# Mutating a nanobody against a sulfur carrier protein

The target is the molybdopterin synthase sulfur carrier subunit from Pezizomycotina: MSTSTTFQIHYFASASTYTGKQTERLPAPLPLPQLFDTLESMYPGIKEKVLTSCGVSLGDEYVDVEADIQVMIHPGDEVAVIPPVSSG

The starting binder is a 124-residue nanobody: EVQLVESGGGLVQPGGSLRLSCAASGFTSPIDTMGWFRQAPGQEREFVALINVAVGAADYSDSAKGRFTISRDNAKNTVYLQMNSLKPEDTGVYFCAAYVLEETDEDDNEFQYWGQGTQVTVSS

The predicted pose of the binder on its target:
């Protein structure tokens, strides 16, 4: 039985720089399509300046925050915000 | 004073319905999550349902799925548990709980506030 009320989010690269954090807990459950708006309310400007180019993982799998409209982030889940990296 | 006050409990026949309410008052920080737990005599308290208050998203225990619905009224700082198709095993004291992320001491992800409970009895 889970009593957790939050999920863990991890920020990499420019996402970490913009938020000033490497990780934090956020209230769960949270519908995946609402993730970016939630982050925007916490960190004004983050959608336009960082998140538009980022991948997002939920657990071990990449997810599409715009297309995966039925996915829910549950208590105890781990989410990562992953900006693109240069080839080479 | 911080308070969670449950109401709506009672005696109902199997197959019946009840709607529980939990009114929150006295909080100085926004409540992030509210939930319902229940406890039968001689048993440990068990999770029933929780809701992310800001967005309205909910999770349920396996025993509650399909029969119970948690909902919110943010204007009244109140959450509800609509319980349908009640069974004798649903009998117990139902507790409301609240979680405030801003008030946690870092790694604390458990509910900090609890109501006194409301009795639900399902019996013929």
């Amino acid at each position: 039985m889970s009593t957790s009320t939050t999920f863990q989010i991890h920020y990499f690269a420019s996402a970490s720089t913009y938020t000033g954090k490497q990780t934090e807990r956020l209230p769960a459950p949270l519908p995946l399509p609402q993730l970016f708006d939630t982050l925007e309310s916490m960190y004004p400007g983050i959608k336009e300046k960082v998140l538009t180019s980022c991948g997002v993982s939920l657990g071990d799998e990449y997810v599409d925050v715009e297309a995966d409209i039925q996915v829910m982030i549950h208590p105890g889940d781990e989410v990562a915000v992953i900006p693109p990296v240069s080839s080479g | 004073e911080v308070q969670l006050v449950e109401s709506g409990g009672g005696l109902v026949q199997p197959g019946g319905s009840l709607r529980l309410s939990c009114a929150a008052s006295g909080f100085t920080s926004p409540i992030d999550t509210m939930g319902w737990f229940r406890q039968a005599p001689g048993q440990e308290r068990e999770f029933v349902a929780l809701i992310n208050v800001a967005v309205g998203a909910a999770d349920y225990s396996d025993s509650a799925k399909g029969r119970f619905t948690i909902s919110r009224d943010n204007a009244k700082n109140t959450v509800y548990l609509q319980m349908n198709s009640l069974k004798p095993e649903d009998t117990g004291v139902y507790f409301c709980a609240a979680y405030v992320l801003e008030e946690t001491d870092e790694d604390d992800n458990e509910f900090q506030y609890w109501g006194q409970g409301t009795q639900v009895t399902v019996s013929s």

Residues are numbered sequentially along each chain, not by an antibody scheme. The site comprises the target's N-terminal segment around Thr5, a strand and loop from Arg25 to Pro31, and a loop bearing Met72, His74 and Pro75. The binder's CDR2 covers target Pro29, CDR3 meets target Thr5 and Arg25, and CDR1 touches target Thr5 and Pro27.

All structures and binding effects here are computed; none of these binders was made or assayed. Each round mutates the incumbent, the best design so far, and is judged against it.

## Round 1: A57K+D107F

A57K+D107F is predicted to impair binding. Binder Ala57 nestles against target Pro29, Pro31 and Met72, while binder Asp107 only grazes target Arg25. The variant cannot be placed reliably. A long, charged lysine may suit that nonpolar patch poorly.

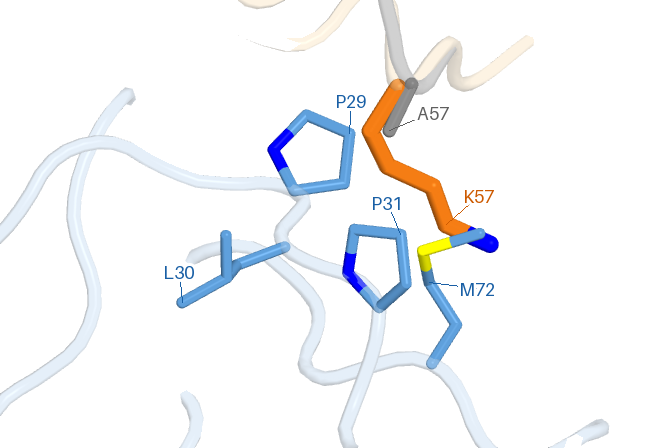
A57K overlaid on the incumbent's pose near target Pro29, Pro31 and Met72, with the old side chain gray, the new one orange and target residues blue. The close-ups each come from a single predicted structure, whose polar contacts are dashed; the text goes by what most predictions agree on, which may be fewer bonds.

## Round 2: A57I+D108W

A57I+D108W is predicted to impair binding severely. No dependable pose emerges. Isoleucine is nonpolar but may be too bulky for alanine's place beside the target prolines. Binder Asp108 has no stable contact, though tryptophan there could disturb CDR3.

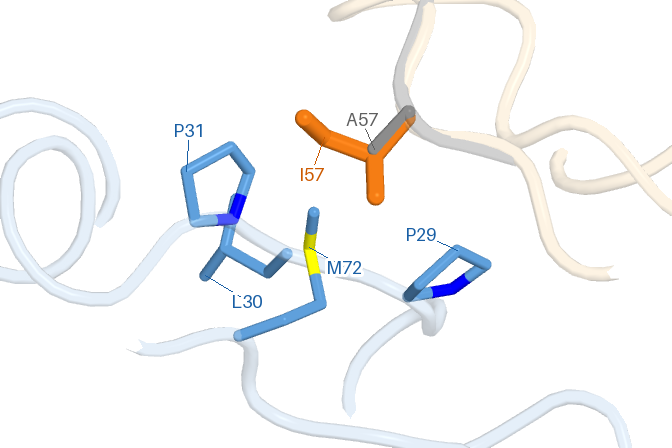
A57I on the incumbent's pose, beside target Pro29, Pro31 and Met72.

## Round 3: Y99W+L101I

Two CDR3 mutations, Y99W+L101I, are predicted to impair binding greatly. Binder Tyr99 rests on target Thr5 and Thr6, and binder Leu101 on target Pro27. A larger ring or a β-branched chain might spoil this fit, but the new pose is uncertain.

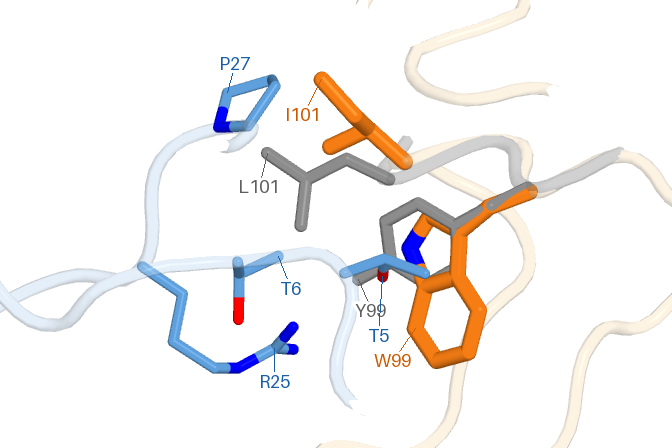
Y99W+L101I on the incumbent's pose, with target Thr5, Thr6 and Pro27.

## Round 4: D32R+N52P

With D32R+N52P, the prediction is sharply impaired binding. Binder Asp32 lies against target Pro27, and binder Asn52 hydrogen-bonds to the backbone of target Pro27 and Pro29. Proline cannot donate such bonds, which may explain why the variant finds no convincing pose.

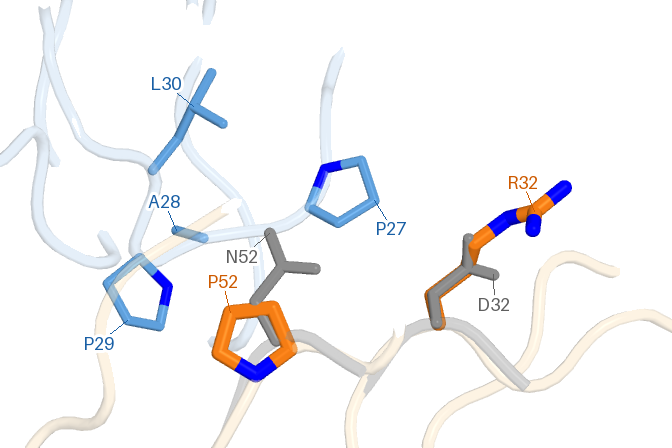
D32R+N52P on the incumbent's pose, along target Pro27 to Leu30.

## Round 5: D59N+Y99L

D59N+Y99L is predicted to impair binding heavily. Binder Asp59 hydrogen-bonds to target His74. Asparagine removes its charge, while leucine removes the binder's ring beside target Thr5. Either could matter, and no reliable complex is available to inspect.

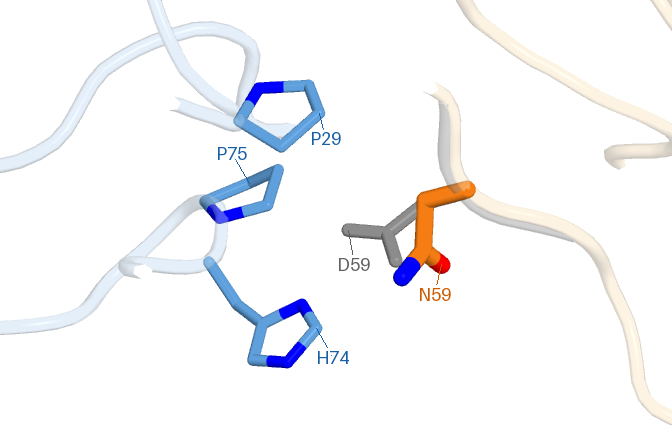
D59N on the incumbent's pose, near target Pro29, His74 and Pro75.

## Round 6: Y99T+N109T

Y99T+N109T is predicted to improve binding and becomes the incumbent. Binder Thr99 only brushes target Thr5, giving up tyrosine's packing. Binder Thr109 keeps the backbone hydrogen bonds to target Thr5, adds a bond to target Ser4, and packs against target Thr6 and Arg25. Binder Leu101 also gains contact with target Leu26. Threonine favors extended backbones and may support this strand-like pairing, although neither mutation is tested alone.

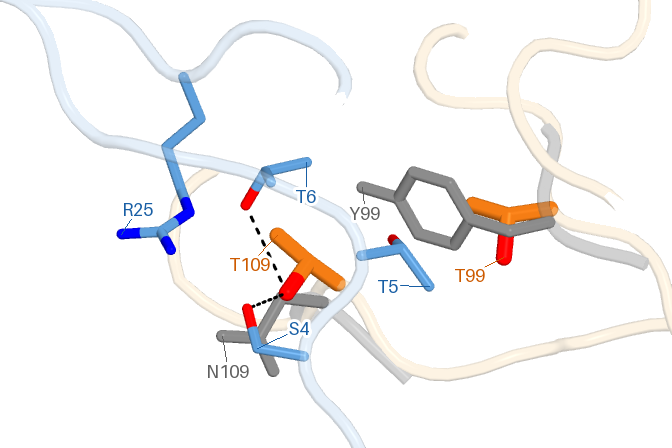
Y99T+N109T with target Ser4, Thr5, Thr6 and Arg25.

## Round 7: T99F+T104S

T99F+T104S leaves predicted binding about the same, so the incumbent stays. Binder Phe99 restores packing against target Thr5 and Thr6, and binder Ser104 hydrogen-bonds to target Arg25, where threonine had no lasting contact. Losses may offset these gains: binder Leu101 leaves target Leu26, and binder Thr109 leaves target Thr6.

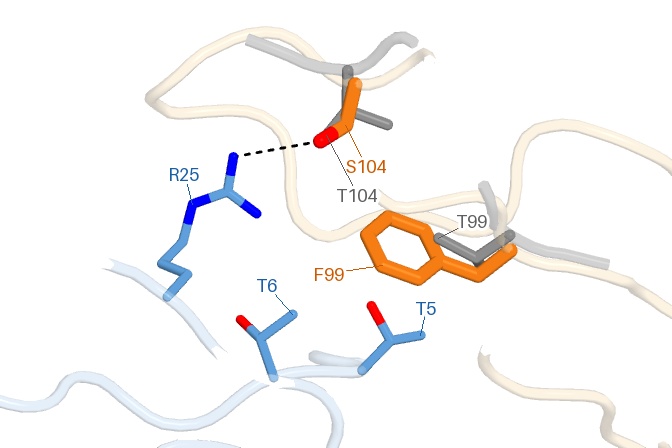
T99F+T104S with target Thr5, Thr6 and Arg25.

## Round 8: N52Y+A58V

In CDR2, N52Y+A58V is predicted to impair binding severely. The pose is unresolved, but tyrosine probably cannot reproduce the close backbone bonds of binder Asn52. Binder Ala58 only skims target Pro29, though valine could alter the loop.

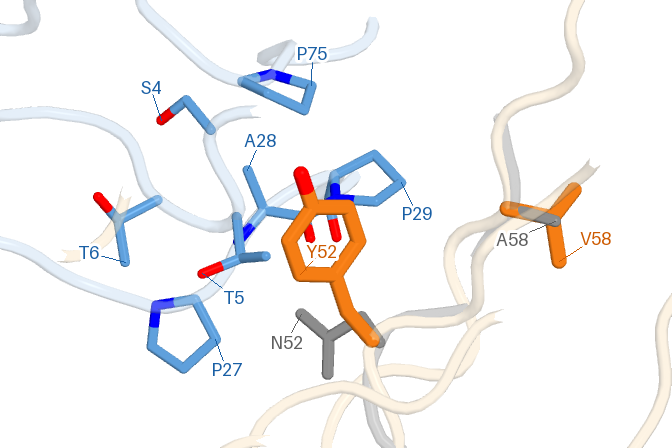
N52Y+A58V on the incumbent's pose, near target Pro27, Ala28 and Pro29.

## Round 9: T33V+T104S

T33V+T104S is predicted to improve binding, and both mutations carry forward. Binder Val33, in CDR1, meets target Thr5 as threonine did, while binder Ser104 makes no steady contact. Binder Asp59 gains packing against target His74, but that also occurs in round 7. The contacts do not clearly explain the gain.

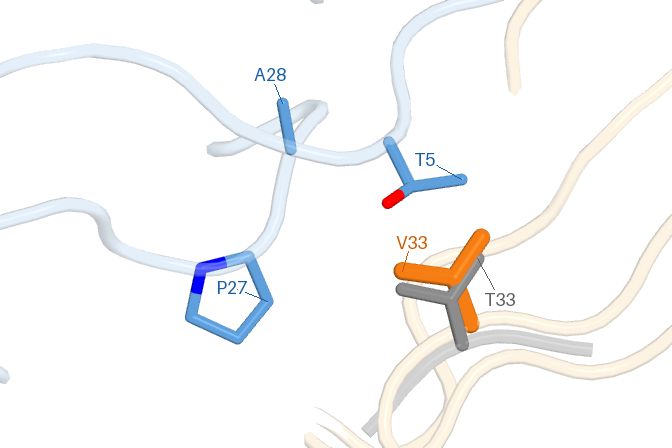
T33V with target Thr5, Pro27 and Ala28.

## Round 10: V33T+T109E

Predicted binding is greatly impaired by V33T+T109E. Binder Thr33 still meets target Thr5, and binder Glu109 keeps the backbone pairing while forming a salt bridge with target Arg25. However, binder Leu50 and Asp59 lose their packing against target Pro75 and His74, respectively. An attractive local contact may come at a cost elsewhere.

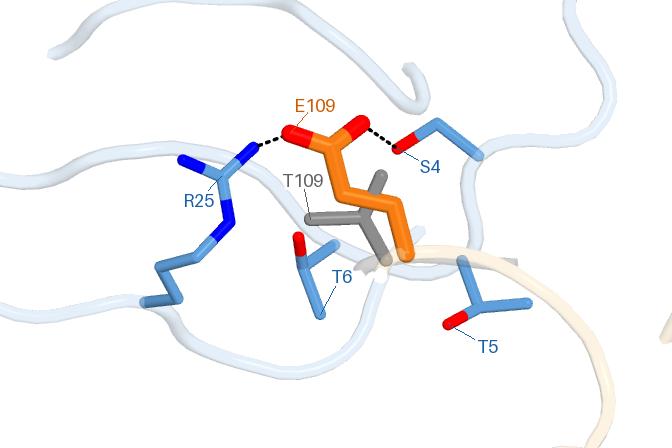
T109E with target Ser4, Thr5, Thr6 and Arg25.

## Round 11: N52V+A58Y

N52V+A58Y is predicted to impair binding sharply. No trustworthy pose results. Valine is close to asparagine in size but lacks its amide, suggesting that binder position 52 needs hydrogen bonding. The bulky binder Tyr58 could also contribute.

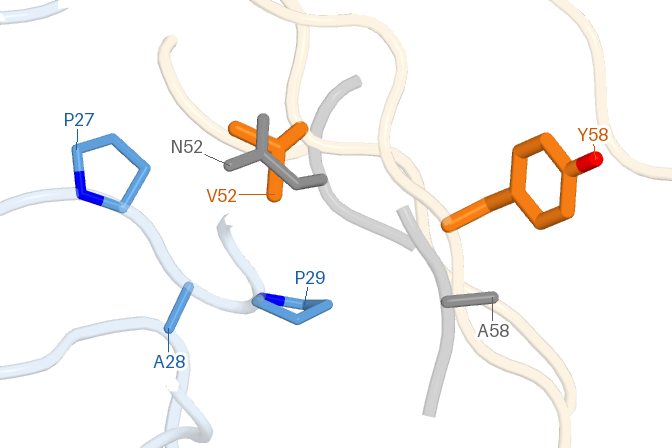
N52V+A58Y with target Pro27, Ala28 and Pro29.

## Round 12: V33S+F111P

Together, V33S+F111P are predicted to improve binding, giving a new incumbent. Binder Ser33 trades valine's packing for light contact with target Thr5 and Ala28, and binder Pro111 retains phenylalanine's contacts with target Thr3 and Thr5.

Elsewhere, binder Thr99 now hydrogen-bonds to target Thr5, and binder Leu50 gains target Thr5 and Ala28 while losing Pro75. Binder Phe47 and Ala57 lose target Thr3 and Pro29, respectively. Smaller side chains may let the binder settle around target Thr5, and proline may stiffen CDR3.

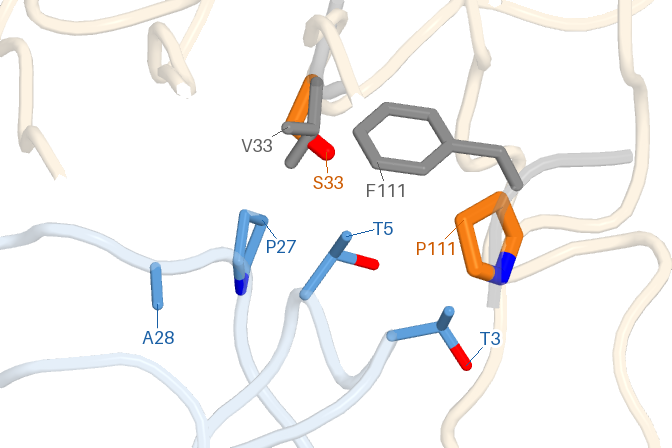
V33S+F111P with target Thr3, Thr5, Pro27 and Ala28.

## Round 13: D59L+L101V

D59L+L101V is predicted to impair binding heavily. Leucine cannot replace binder Asp59's hydrogen bond to target His74, and valine may be too short to span target Arg25, Leu26 and Pro27 as binder Leu101 does. Both explanations are inferences, since the pose is unreliable.

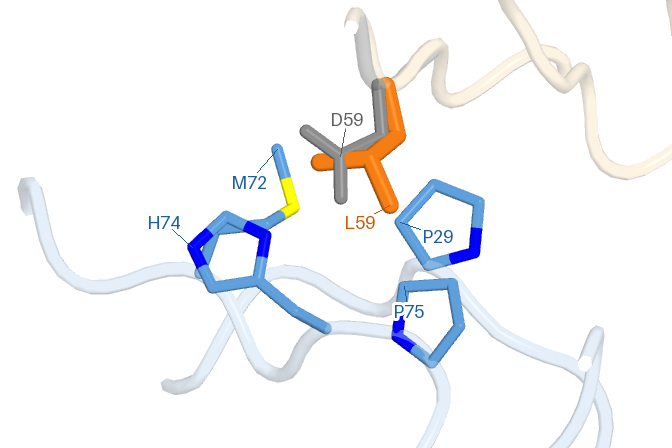
D59L on the incumbent's pose, near target Pro29 and His74.

## Round 14: S33I+P111T

For S33I+P111T, the prediction is impaired binding. Binder Ile33 packs against target Thr5 and Pro27, but binder Thr111 loses proline's contacts and binder Thr109 loses its backbone pairing with target Thr5. Binder Asp108 gains a salt bridge to target Lys21 while approaching the like-charged target Glu24. CDR3 appears to have shifted.

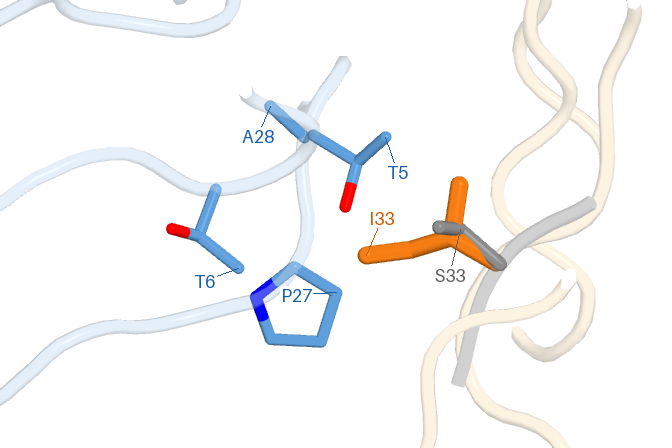
S33I with target Thr5, Thr6, Pro27 and Ala28.

## Round 15: N52E+P111N

N52E+P111N is predicted to impair binding severely. The variant has no credible pose. Glutamate would put negative charge near the target carbonyls that binder Asn52 engages, and binder Asn111 may forfeit proline's packing against target Thr3 and Thr5.

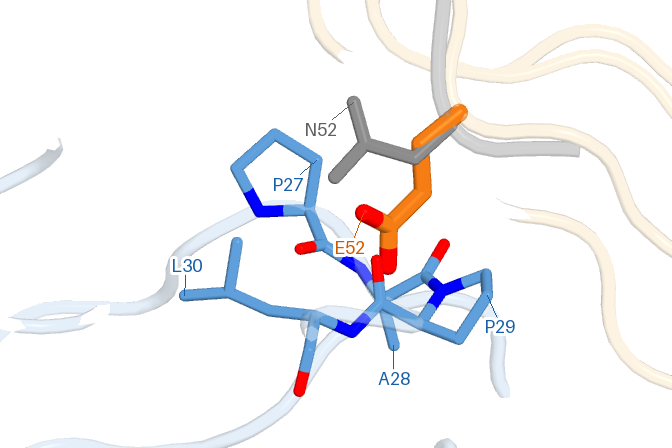
N52E on the incumbent's pose, along target Pro27 to Leu30.

## Round 16: L50Y+E106Y

A large impairment of binding is predicted for L50Y+E106Y. Binder Tyr50 keeps leucine's contact with target Thr5 but loses Ala28 and Pro29, suggesting that the ring fits poorly. Binder Tyr106 loses glutamate's backbone hydrogen bond to target Arg25 and merely grazes target Thr23 and Arg25.

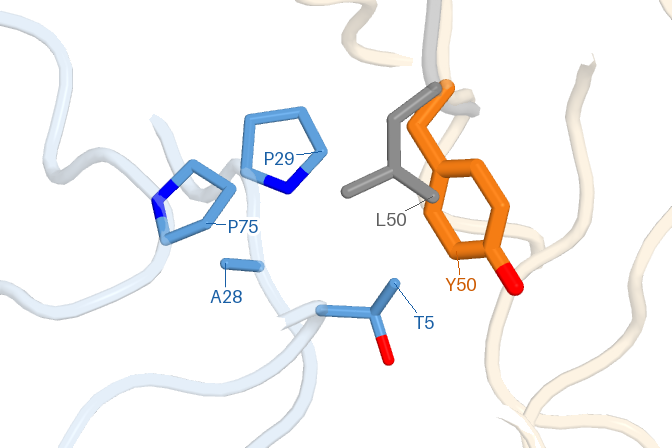
L50Y with target Thr5, Ala28, Pro29 and Pro75.

## Round 17: A57V+D59S

A57V+D59S is predicted to impair binding greatly. Valine adds bulk where binder Ala57 meets target Pro31, and serine may not reach target His74 as binder Asp59 does. No reliable pose confirms either idea.

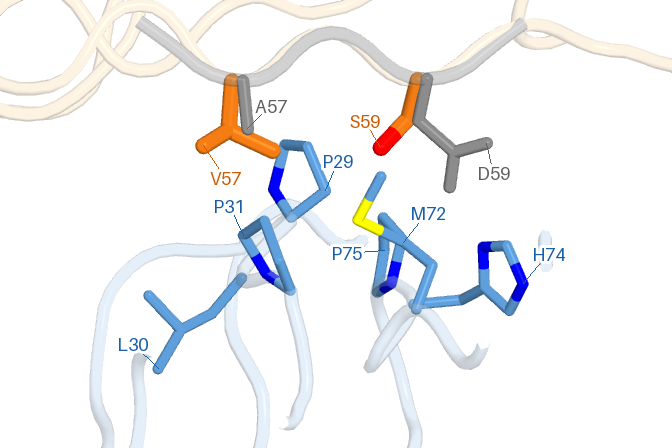
A57V+D59S on the incumbent's pose, near target Pro29, Pro31 and His74.

## Round 18: S33V+E106D

With S33V+E106D, predicted binding is essentially unchanged, and the incumbent stays. Binder Val33 packs against target Thr5 and Pro27, while binder Leu50 exchanges target Ala28 and Pro29 for Pro75. Binder Asp106 preserves the bond to target Arg25, as seems reasonable for a contact made through the backbone.

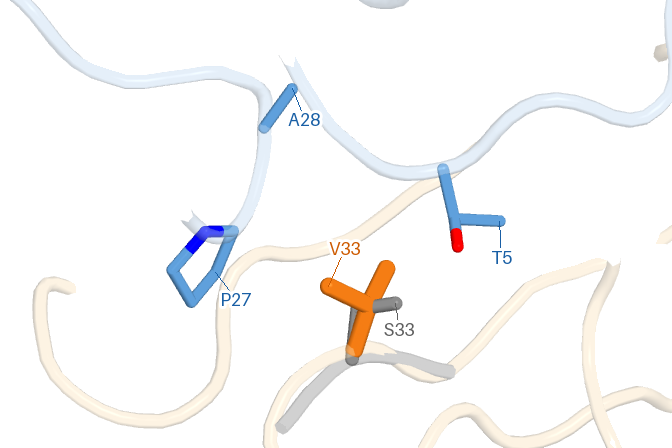
S33V with target Thr5, Pro27 and Ala28.

## What this target wants from a binder

The best design comes from round 12. It carries T33S+Y99T+T104S+N109T+F111P and is predicted to bind far better than the start: EVQLVESGGGLVQPGGSLRLSCAASGFTSPIDSMGWFRQAPGQEREFVALINVAVGAADYSDSAKGRFTISRDNAKNTVYLQMNSLKPEDTGVYFCAATVLEESDEDDTEPQYWGQGTQVTVSS

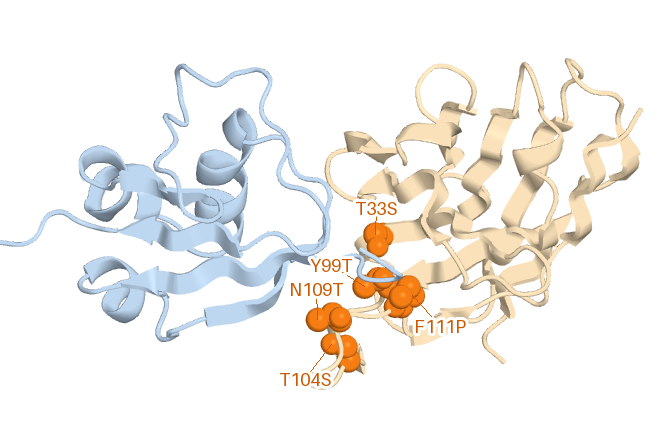
The final complex, with the target pale blue, the binder pale orange and side chains that differ from the start as orange spheres.

In the binder's CDR2, the predictions favor Asn52 to bond with the backbone of target Pro27 and Pro29, Asp59 to engage target His74, aliphatic Leu50 against target Ala28 and Pro29, and small Ala57 beside target Pro31.

In CDR3, they favor Thr99 and Thr109 hydrogen-bonding to target Thr5, compact Pro111 against target Thr3 and Thr5, and Leu101 across target Arg25 to Pro27. In the final model, binder Ser104 and the backbones of Asp105, Glu106 and Asp108 hold target Arg25. Binder position 33 accepts serine or valine.

The predictions disfavor replacing binder Asn52 or Asp59, enlarging binder positions 50 or 57, and gaining a salt bridge at the expense of existing packing or backbone pairing. Because every round changes two residues, these single-position preferences remain inferences.